# Nanobody substitutions against phosphodiesterase I

The target is phosphodiesterase I from Pseudomonadota.

Target sequence: MPRLRRKLGGPPIKRAAPREMQRLDLQLPKTDPALSVEFYVQAHLAEDSAPVHYVENSLVNSLFGLLCWPAIFAPLPGAFFHPFQRGPVDLLSEDFHDRRADLFQACLAELDDGRYRQTIRERYAAKWGLQSPFVFWSVLSEELLEQALDCLPAEHLKHWFNRLLLDIKANRAGMPDLIQFWPQQKTYRMIEVKGPGDRLQDNQLRWLEFCHEHQMPIAVCYVQWAEQDA

Starting nanobody, numbered sequentially along its chain: EVQLVESGGGVVQPGGSLRLSCAASGFPFRVQLTAWYRQAAGIERELIASIGGLGSTSYVDSVKGRFTISRDNSENTMYLQMNSLRAEDTGLYYCARISVDTDDPDYWGQGTLVTVSS

Here is the predicted structure of the unmutated complex.
Amino acid sequence: MPRLRRKLGGPPIKRAAPREMQRLDLQLPKTDPALSVEFYVQAHLAEDSAPVHYVENSLVNSLFGLLCWPAIFAPLPGAFFHPFQRGPVDLLSEDFHDRRADLFQACLAELDDGRYRQTIRERYAAKWGLQSPFVFWSVLSEELLEQALDCLPAEHLKHWFNRLLLDIKANRAGMPDLIQFWPQQKTYRMIEVKGPGDRLQDNQLRWLEFCHEHQMPIAVCYVQWAEQDA
Amino acid sequence: EVQLVESGGGVVQPGGSLRLSCAASGFPFRVQLTAWYRQAAGIERELIASIGGLGSTSYVDSVKGRFTISRDNSENTMYLQMNSLRAEDTGLYYCARISVDTDDPDYWGQGTLVTVSS
Repeated sequence: MPRLRRKLGGPPIKRAAPREMQRLDLQLPKTDPALSVEFYVQAHLAEDSAPVHYVENSLVNSLFGLLCWPAIFAPLPGAFFHPFQRGPVDLLSEDFHDRRADLFQACLAELDDGRYRQTIRERYAAKWGLQSPFVFWSVLSEELLEQALDCLPAEHLKHWFNRLLLDIKANRAGMPDLIQFWPQQKTYRMIEVKGPGDRLQDNQLRWLEFCHEHQMPIAVCYVQWAEQDA
Repeated sequence: EVQLVESGGGVVQPGGSLRLSCAASGFPFRVQLTAWYRQAAGIERELIASIGGLGSTSYVDSVKGRFTISRDNSENTMYLQMNSLRAEDTGLYYCARISVDTDDPDYWGQGTLVTVSS
């Protein structure tokens, strides 16, 4: 089947890079060999007017966990056996979403009318520190939360959360290492960092394709150490 | 090898103050997400405050305005300044190194005991 499509002679489809997808190439001094490449990029790109956070998968998952808390922790039969469970036992099952579809739709509907911002703020305060399979309390500072609510469009959150709900097991990893916000412009950029010799993994490539499809701003930043050749 | 060593615990009256220290070694402290946990008798450890390598902080509501987490990267030390202490603040206080990838502690200190009693 794929070879027949090639033989029909359609031109190679060259995807134009979305305006928000870019490649960054940095040469940075490696002043402390114990520091991660992500730290050097974070420190280099951060400005007072454009803060950078090291988040990995935490931000997307945390916002999902906060908005959808009532669906995730719904007391369905067989989901909870103990008071100290981190989350429902069927979290990674294929029917997790389907068993809670109405509950998830009610949670996601808040993205359509802007109620999600206040709901997430209130839930962050009320639930802080409680075990969750999605919320990264130690990473998600109040500053990060407020910048995210200010700078992330609801439509992008809707795409993120729908992607998670399609396949939680496969889709809760592969997000970029860094996020940069521009609070005055109310915009953001996700940044995947690659040190010397590193390459994009399959889940990272899937995240890049997802961002390209929905015109979400993302960059891949390749780092070379400025003084390693001496 | 990674080590976290707490100190500064003790007995104090309600309304009093204590300053806890966590001396870190064996890892690049100044970029690492670290946190304080508290464990009252018979209860799981609870996260009470965290601090990122660039100084961003978060707190559980019950300690906001009373506790301040801070770090001194030149001494590889994290601090918890505890003011206006209450009886419910009694417990073992642990420092921890936190994996950004999982939000889970991957190394713990031995704990330091804080007792708030009249």

All structures and binding effects here are computed predictions, so experiments might show something different.

## The binder's CDR3 and CDR2 loops

Q: Is the V100R variant, changed in CDR3, predicted to bind less well than the start, our initial working design?

A: Yes, less well. A compact hydrophobic side chain becomes long and positive, but neither design docks convincingly, so contacts cannot tell us why. We carry a substitution forward only if it improves the prediction.

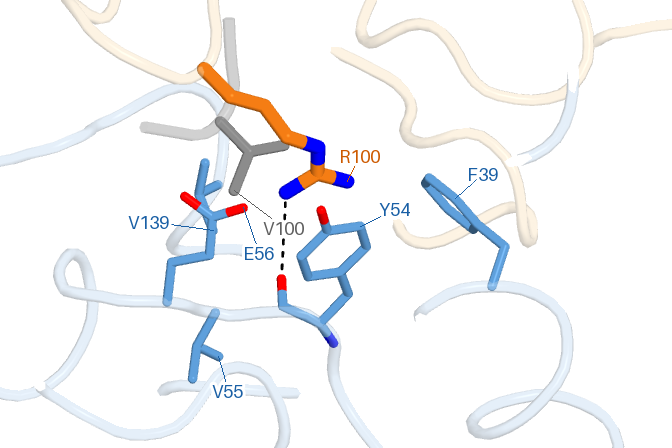
V100R with target Phe39, Tyr54, Val55, Glu56 and Val139; close-ups show the old side chain gray, the new one orange and target residues blue. Each close-up shows one of several predicted models, with close polar atoms joined by dashes; some don't hold up in repeat predictions, and the text doesn't count them.

Q: Does D104W, also in CDR3, cost us any predicted binding?

A: Yes, it does. A small acid gives way to a bulky aromatic, and the binder's placement remains too uncertain to explain the loss.

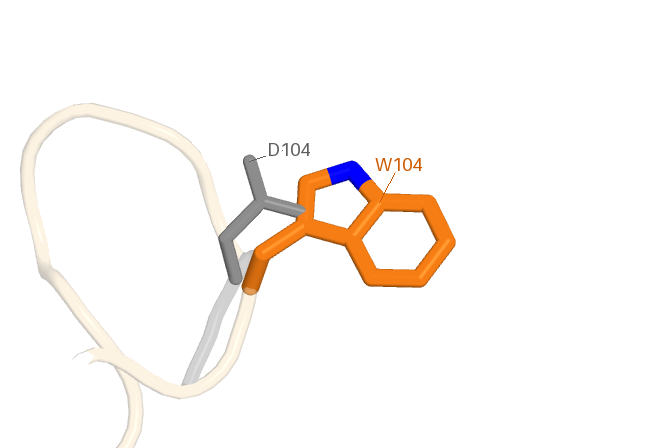
D104W, with the old binder laid onto the new pose and no target residue near enough to draw.

Q: What binding outcome should we expect from T57L in CDR2?

A: Binding is expected to be impaired. Leucine removes a hydroxyl and adds hydrophobic bulk, but again we have no dependable complex to inspect.

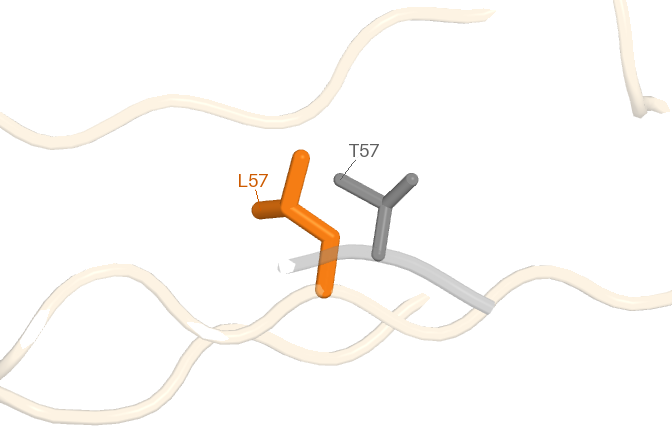
T57L, with no target residue close enough to show.

Q: Is D103V, back in CDR3, likely to gain or lose affinity?

A: It is predicted to lose affinity. Valine lacks aspartate's charge and hydrogen-bonding side chain, though no reliable contacts connect that to the result.

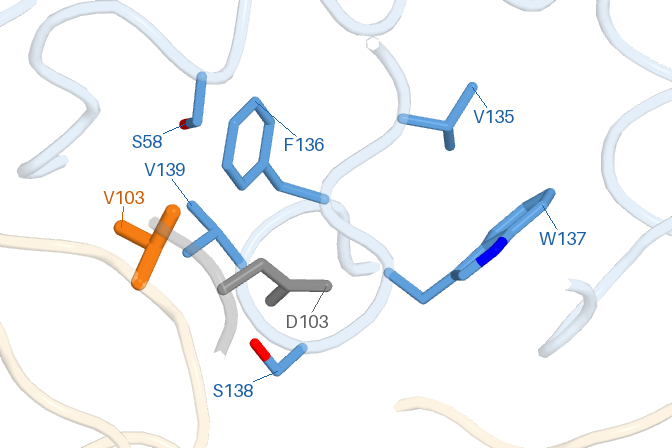
D103V with target Ser58 and Val135 through Val139.

Q: Is the CDR2 variant G53N predicted to bind less well than the working design?

A: No, better. The binder now takes a credible position, with its Asn53 hydrogen-bonded to Gln42 in a target helix. Glycine has no side chain to offer, so the new amide may help settle the loop. We keep G53N.

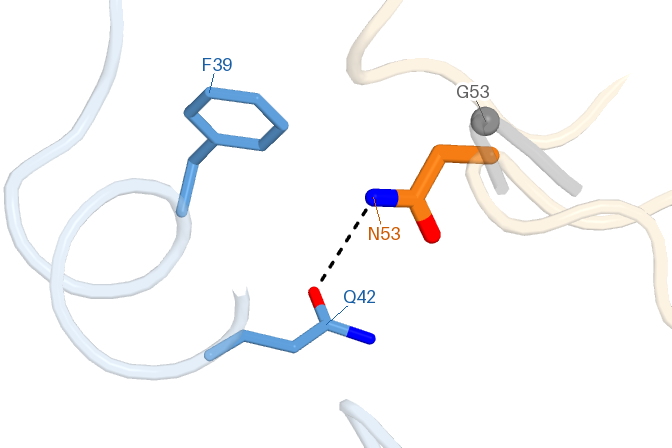
G53N with target Phe39 and Gln42.

## Around the target's Phe136–Glu142 stretch

Q: Does D103N cost us anything in modelled binding?

A: Yes, a great deal. Binder Asp103 rests against target Phe136, Trp137 and Ser138, hydrogen-bonding to the backbone of Trp137, Ser138 and Val139 and to the Ser138 side chain. With asparagine, the complex becomes uncertain. A carboxylate can accept hydrogen bonds from several backbone NH groups, a job the similarly sized neutral amide probably does less well.

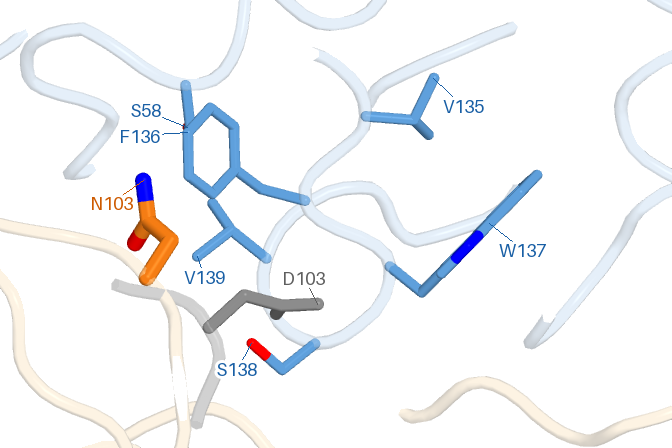
D103N with target Ser58 and Val135 through Val139.

Q: How should we expect S50Y in CDR2 to compare with the working design?

A: Predicted binding is severely impaired. Binder Ser50 sits against target Ser138 and hydrogen-bonds to its backbone, whereas the tyrosine variant has no reliable placement. The ring probably cannot fit where the small serine does.

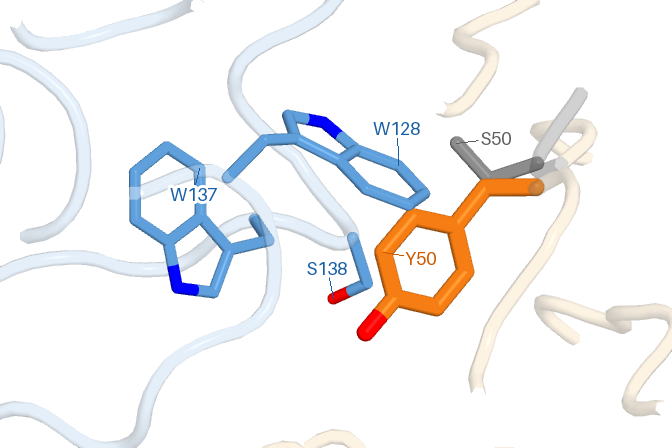
S50Y with target Trp128, Trp137 and Ser138.

Q: Is D103M likely to raise or lower affinity?

A: It lowers predicted affinity sharply, and the docking becomes doubtful. Methionine offers hydrophobic packing, but presumably cannot replace the hydrogen bonds between binder Asp103 and the target loop.

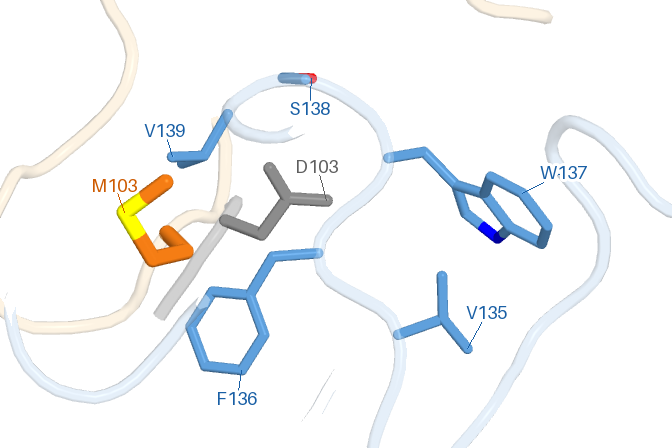
D103M laid onto the earlier design's pose, with target Val135 through Val139.

Q: Is the neighbouring CDR3 variant T102M predicted to bind less well?

A: Yes, far less well. Binder Thr102 only grazes target Phe136, yet methionine leaves no convincing complex. That light contact does not explain so large a loss; perhaps the longer side chain disturbs the loop carrying binder Asp103.

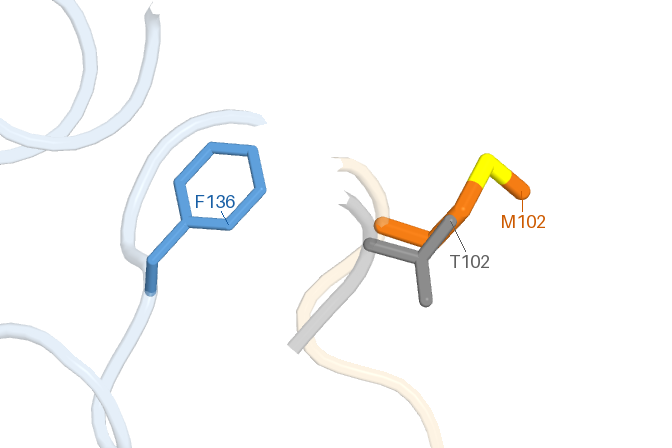
T102M with target Phe136.

Q: Does T57A in CDR2 carry a cost in binding?

A: No, predicted binding roughly holds. Both threonine and alanine just brush target Ser141 and Glu142. Binder Ser56 gains a hydrogen bond to target Glu143 while binder Asn53 loses its bond to target Gln42, changes that may cancel. The working design retains Thr57.

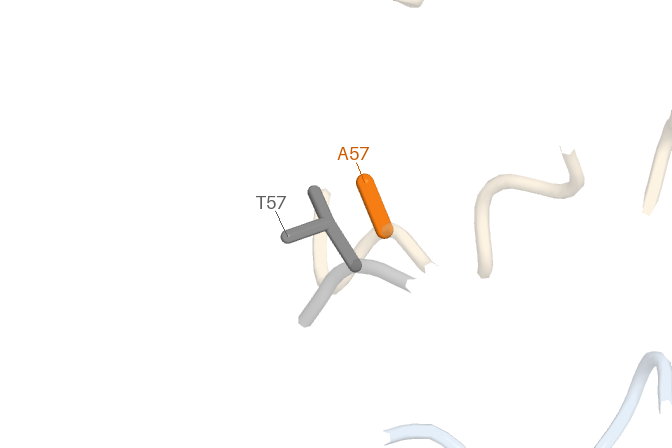
T57A, with no target residue near enough to draw.

## Facing target Glu56 and the Phe39–Gln42 helix

Q: Is D101S in CDR3 expected to bind less well than the working design?

A: No, far better. Binder Asp101 holds a negative charge near target Glu56, also negative, whereas serine hydrogen-bonds to that glutamate. Exchanging repulsion for attraction plausibly explains the gain, which comes even though binder Asn53 loses its bond to target Gln42. The working design becomes G53N/D101S.

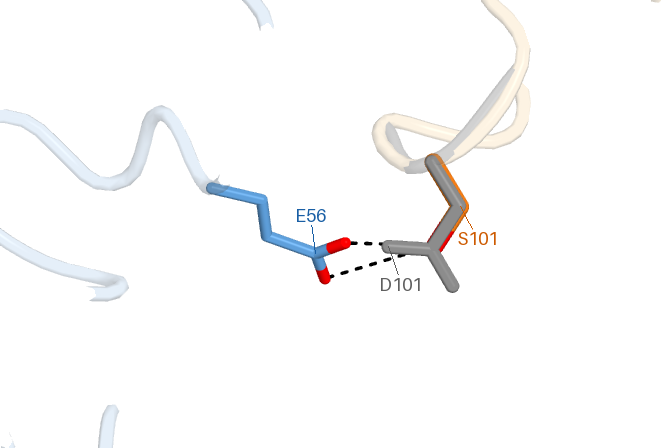
D101S with target Glu56.

Q: Do we give up any binding with N53H?

A: No, modelled binding stays about level. Binder Asn53 now only skims target Phe39 and Gln42; histidine lies against the first and hydrogen-bonds to the second. However, binder Val100 loses its packing against target Val55, which may offset those additions. Asn53 stays.

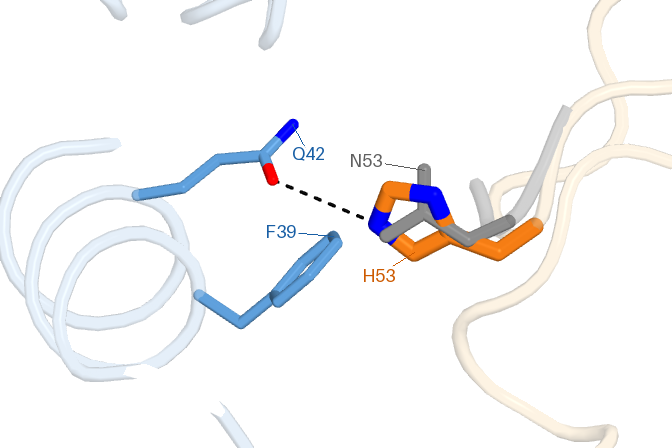
N53H with target Phe39 and Gln42.

## CDR2 beside target Trp128 and Ser141

Q: What is the expected binding outcome of S58K?

A: Predicted binding is greatly impaired. Binder Ser58 rests on target Trp128, and lysine reaches target Tyr124 as well. But binder Leu33 and Ser50 both lose their packing against target Ser138, and Ser50 loses its hydrogen bond there. The long side chain seems to gain its extra contact by displacing more valuable ones.

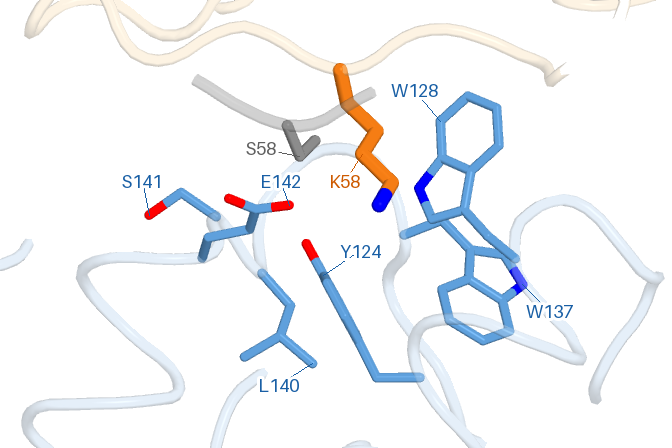
S58K with target Tyr124, Trp128, Trp137 and Leu140 through Glu142.

Q: Should we expect G52D to gain or lose affinity?

A: It is predicted to gain a great deal. Binder Gly52 has no consistent target contact, and aspartate only brushes target Ser141. Nearby, though, binder Asn53 regains its hydrogen bond to target Gln42, and binder Ser56 forms one to target Glu143. Aspartate is less flexible than glycine and may hold CDR2 in a shape that allows both. This step makes the working design G52D/G53N/D101S.

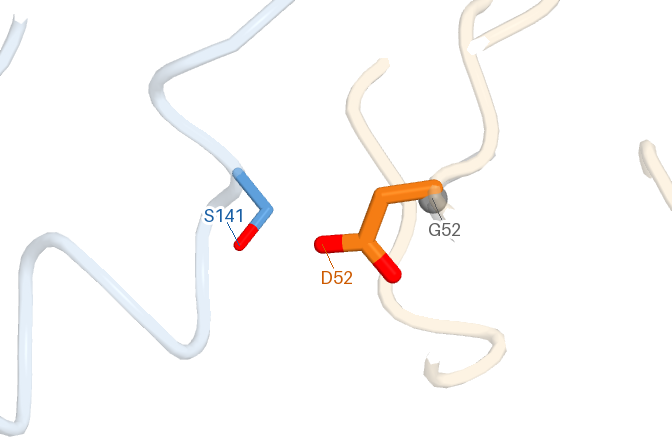
G52D with target Ser141.

## CDR3 beside target Phe136

Q: Is the T102Y variant predicted to bind less well than this working design?

A: Yes, less well. Like threonine, tyrosine makes only glancing contact with target Arg86 and Phe136, and binder Asp103 even adds a hydrogen bond to target Ser138. The contacts leave this loss unexplained.

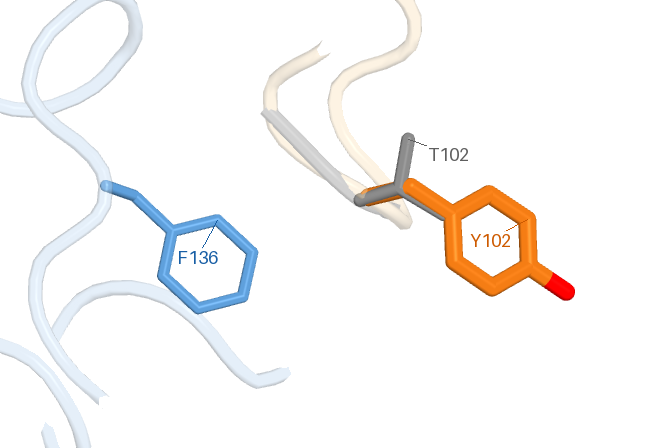
T102Y with target Phe136.

Q: Does D103N cost us binding with G52D/D101S also in place?

A: Yes, the predicted loss is again large. Binder Asp103 still holds the backbone of target Trp137, Ser138 and Val139, and the asparagine variant cannot be placed reliably. Gains elsewhere apparently do not make the carboxylate dispensable.

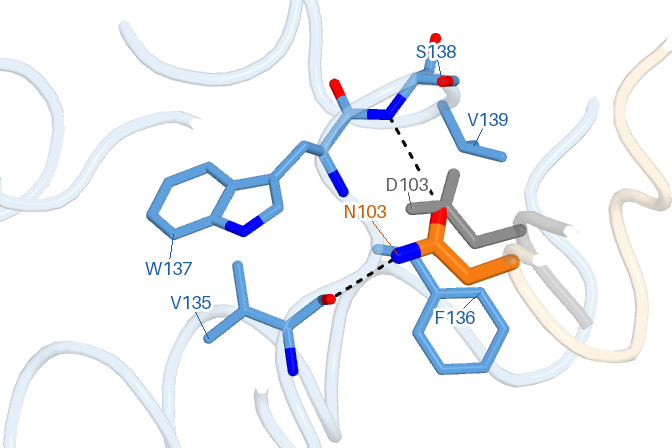
D103N with target Val135 through Val139.

Q: What should we expect from T102D relative to the working design?

A: Comparable predicted binding. Aspartate keeps threonine's faint contacts with target Arg86 and Phe136, forming no salt bridge to the arginine. The position seems to tolerate another small polar residue, and we retain Thr102.

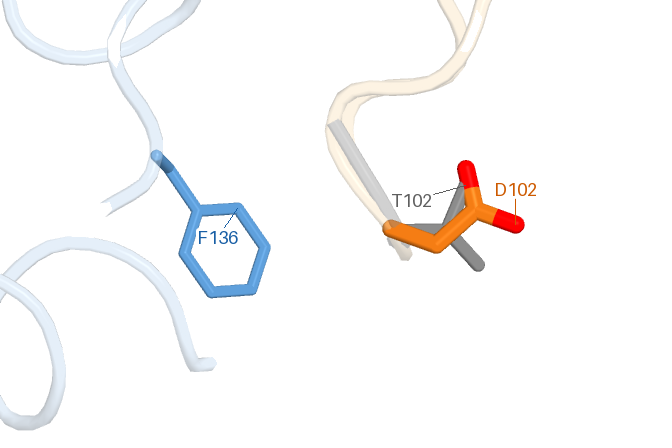
T102D with target Phe136.

## The whole interface

The best design of the series is G52D/G53N/D101S, predicted to bind far better than the start and modelled with a confident interface.

Final sequence: EVQLVESGGGVVQPGGSLRLSCAASGFPFRVQLTAWYRQAAGIERELIASIDNLGSTSYVDSVKGRFTISRDNSENTMYLQMNSLRAEDTGLYYCARISVSTDDPDYWGQGTLVTVSS

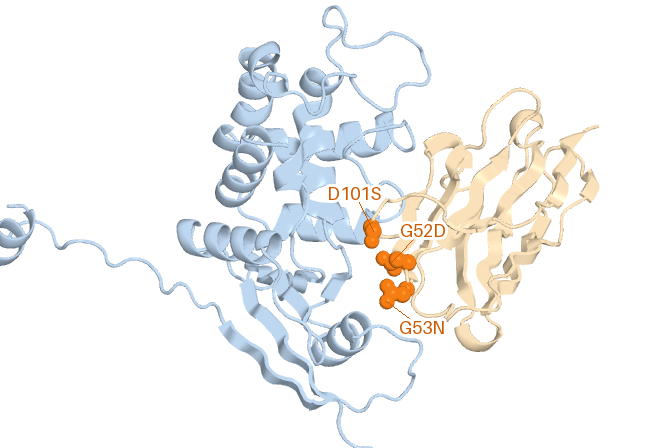
The final complex, with the target pale blue, the binder pale orange and the G52D/G53N/D101S side chains as orange spheres.

What does this target want from a binder? In CDR3, the predictions favor aspartate at 103, facing the backbone of target Trp137 through Val139, and a small neutral hydrogen-bond donor, serine, at 101 beside target Glu56. In CDR2, they favor small serines at 50 and 58, against target Ser138 and Trp128 respectively. They also favor aspartate at 52, possibly for loop shape, and asparagine or histidine at 53, within reach of target Gln42.

Hydrophobic packing surrounds these positions in the model, although most of it goes untested by these steps. Binder Pro28 and Val31 meet target Leu35, binder Leu33 and Ile98 meet target Ser138, binder Leu47 and Val60 meet target Trp128, and binder Val100 lies against target Tyr54 through Glu56 and Val139. Salt bridges join binder Arg30 to target Asp32 and binder Lys64 to target Glu142.

On the binder, the predictions argue against a negative charge at 101, arginine at 100, tryptophan at 104, leucine at 57, and long or bulky side chains at 50, 58 and 102. Most consistently, they disfavor replacing Asp103, even with a residue as similar as asparagine.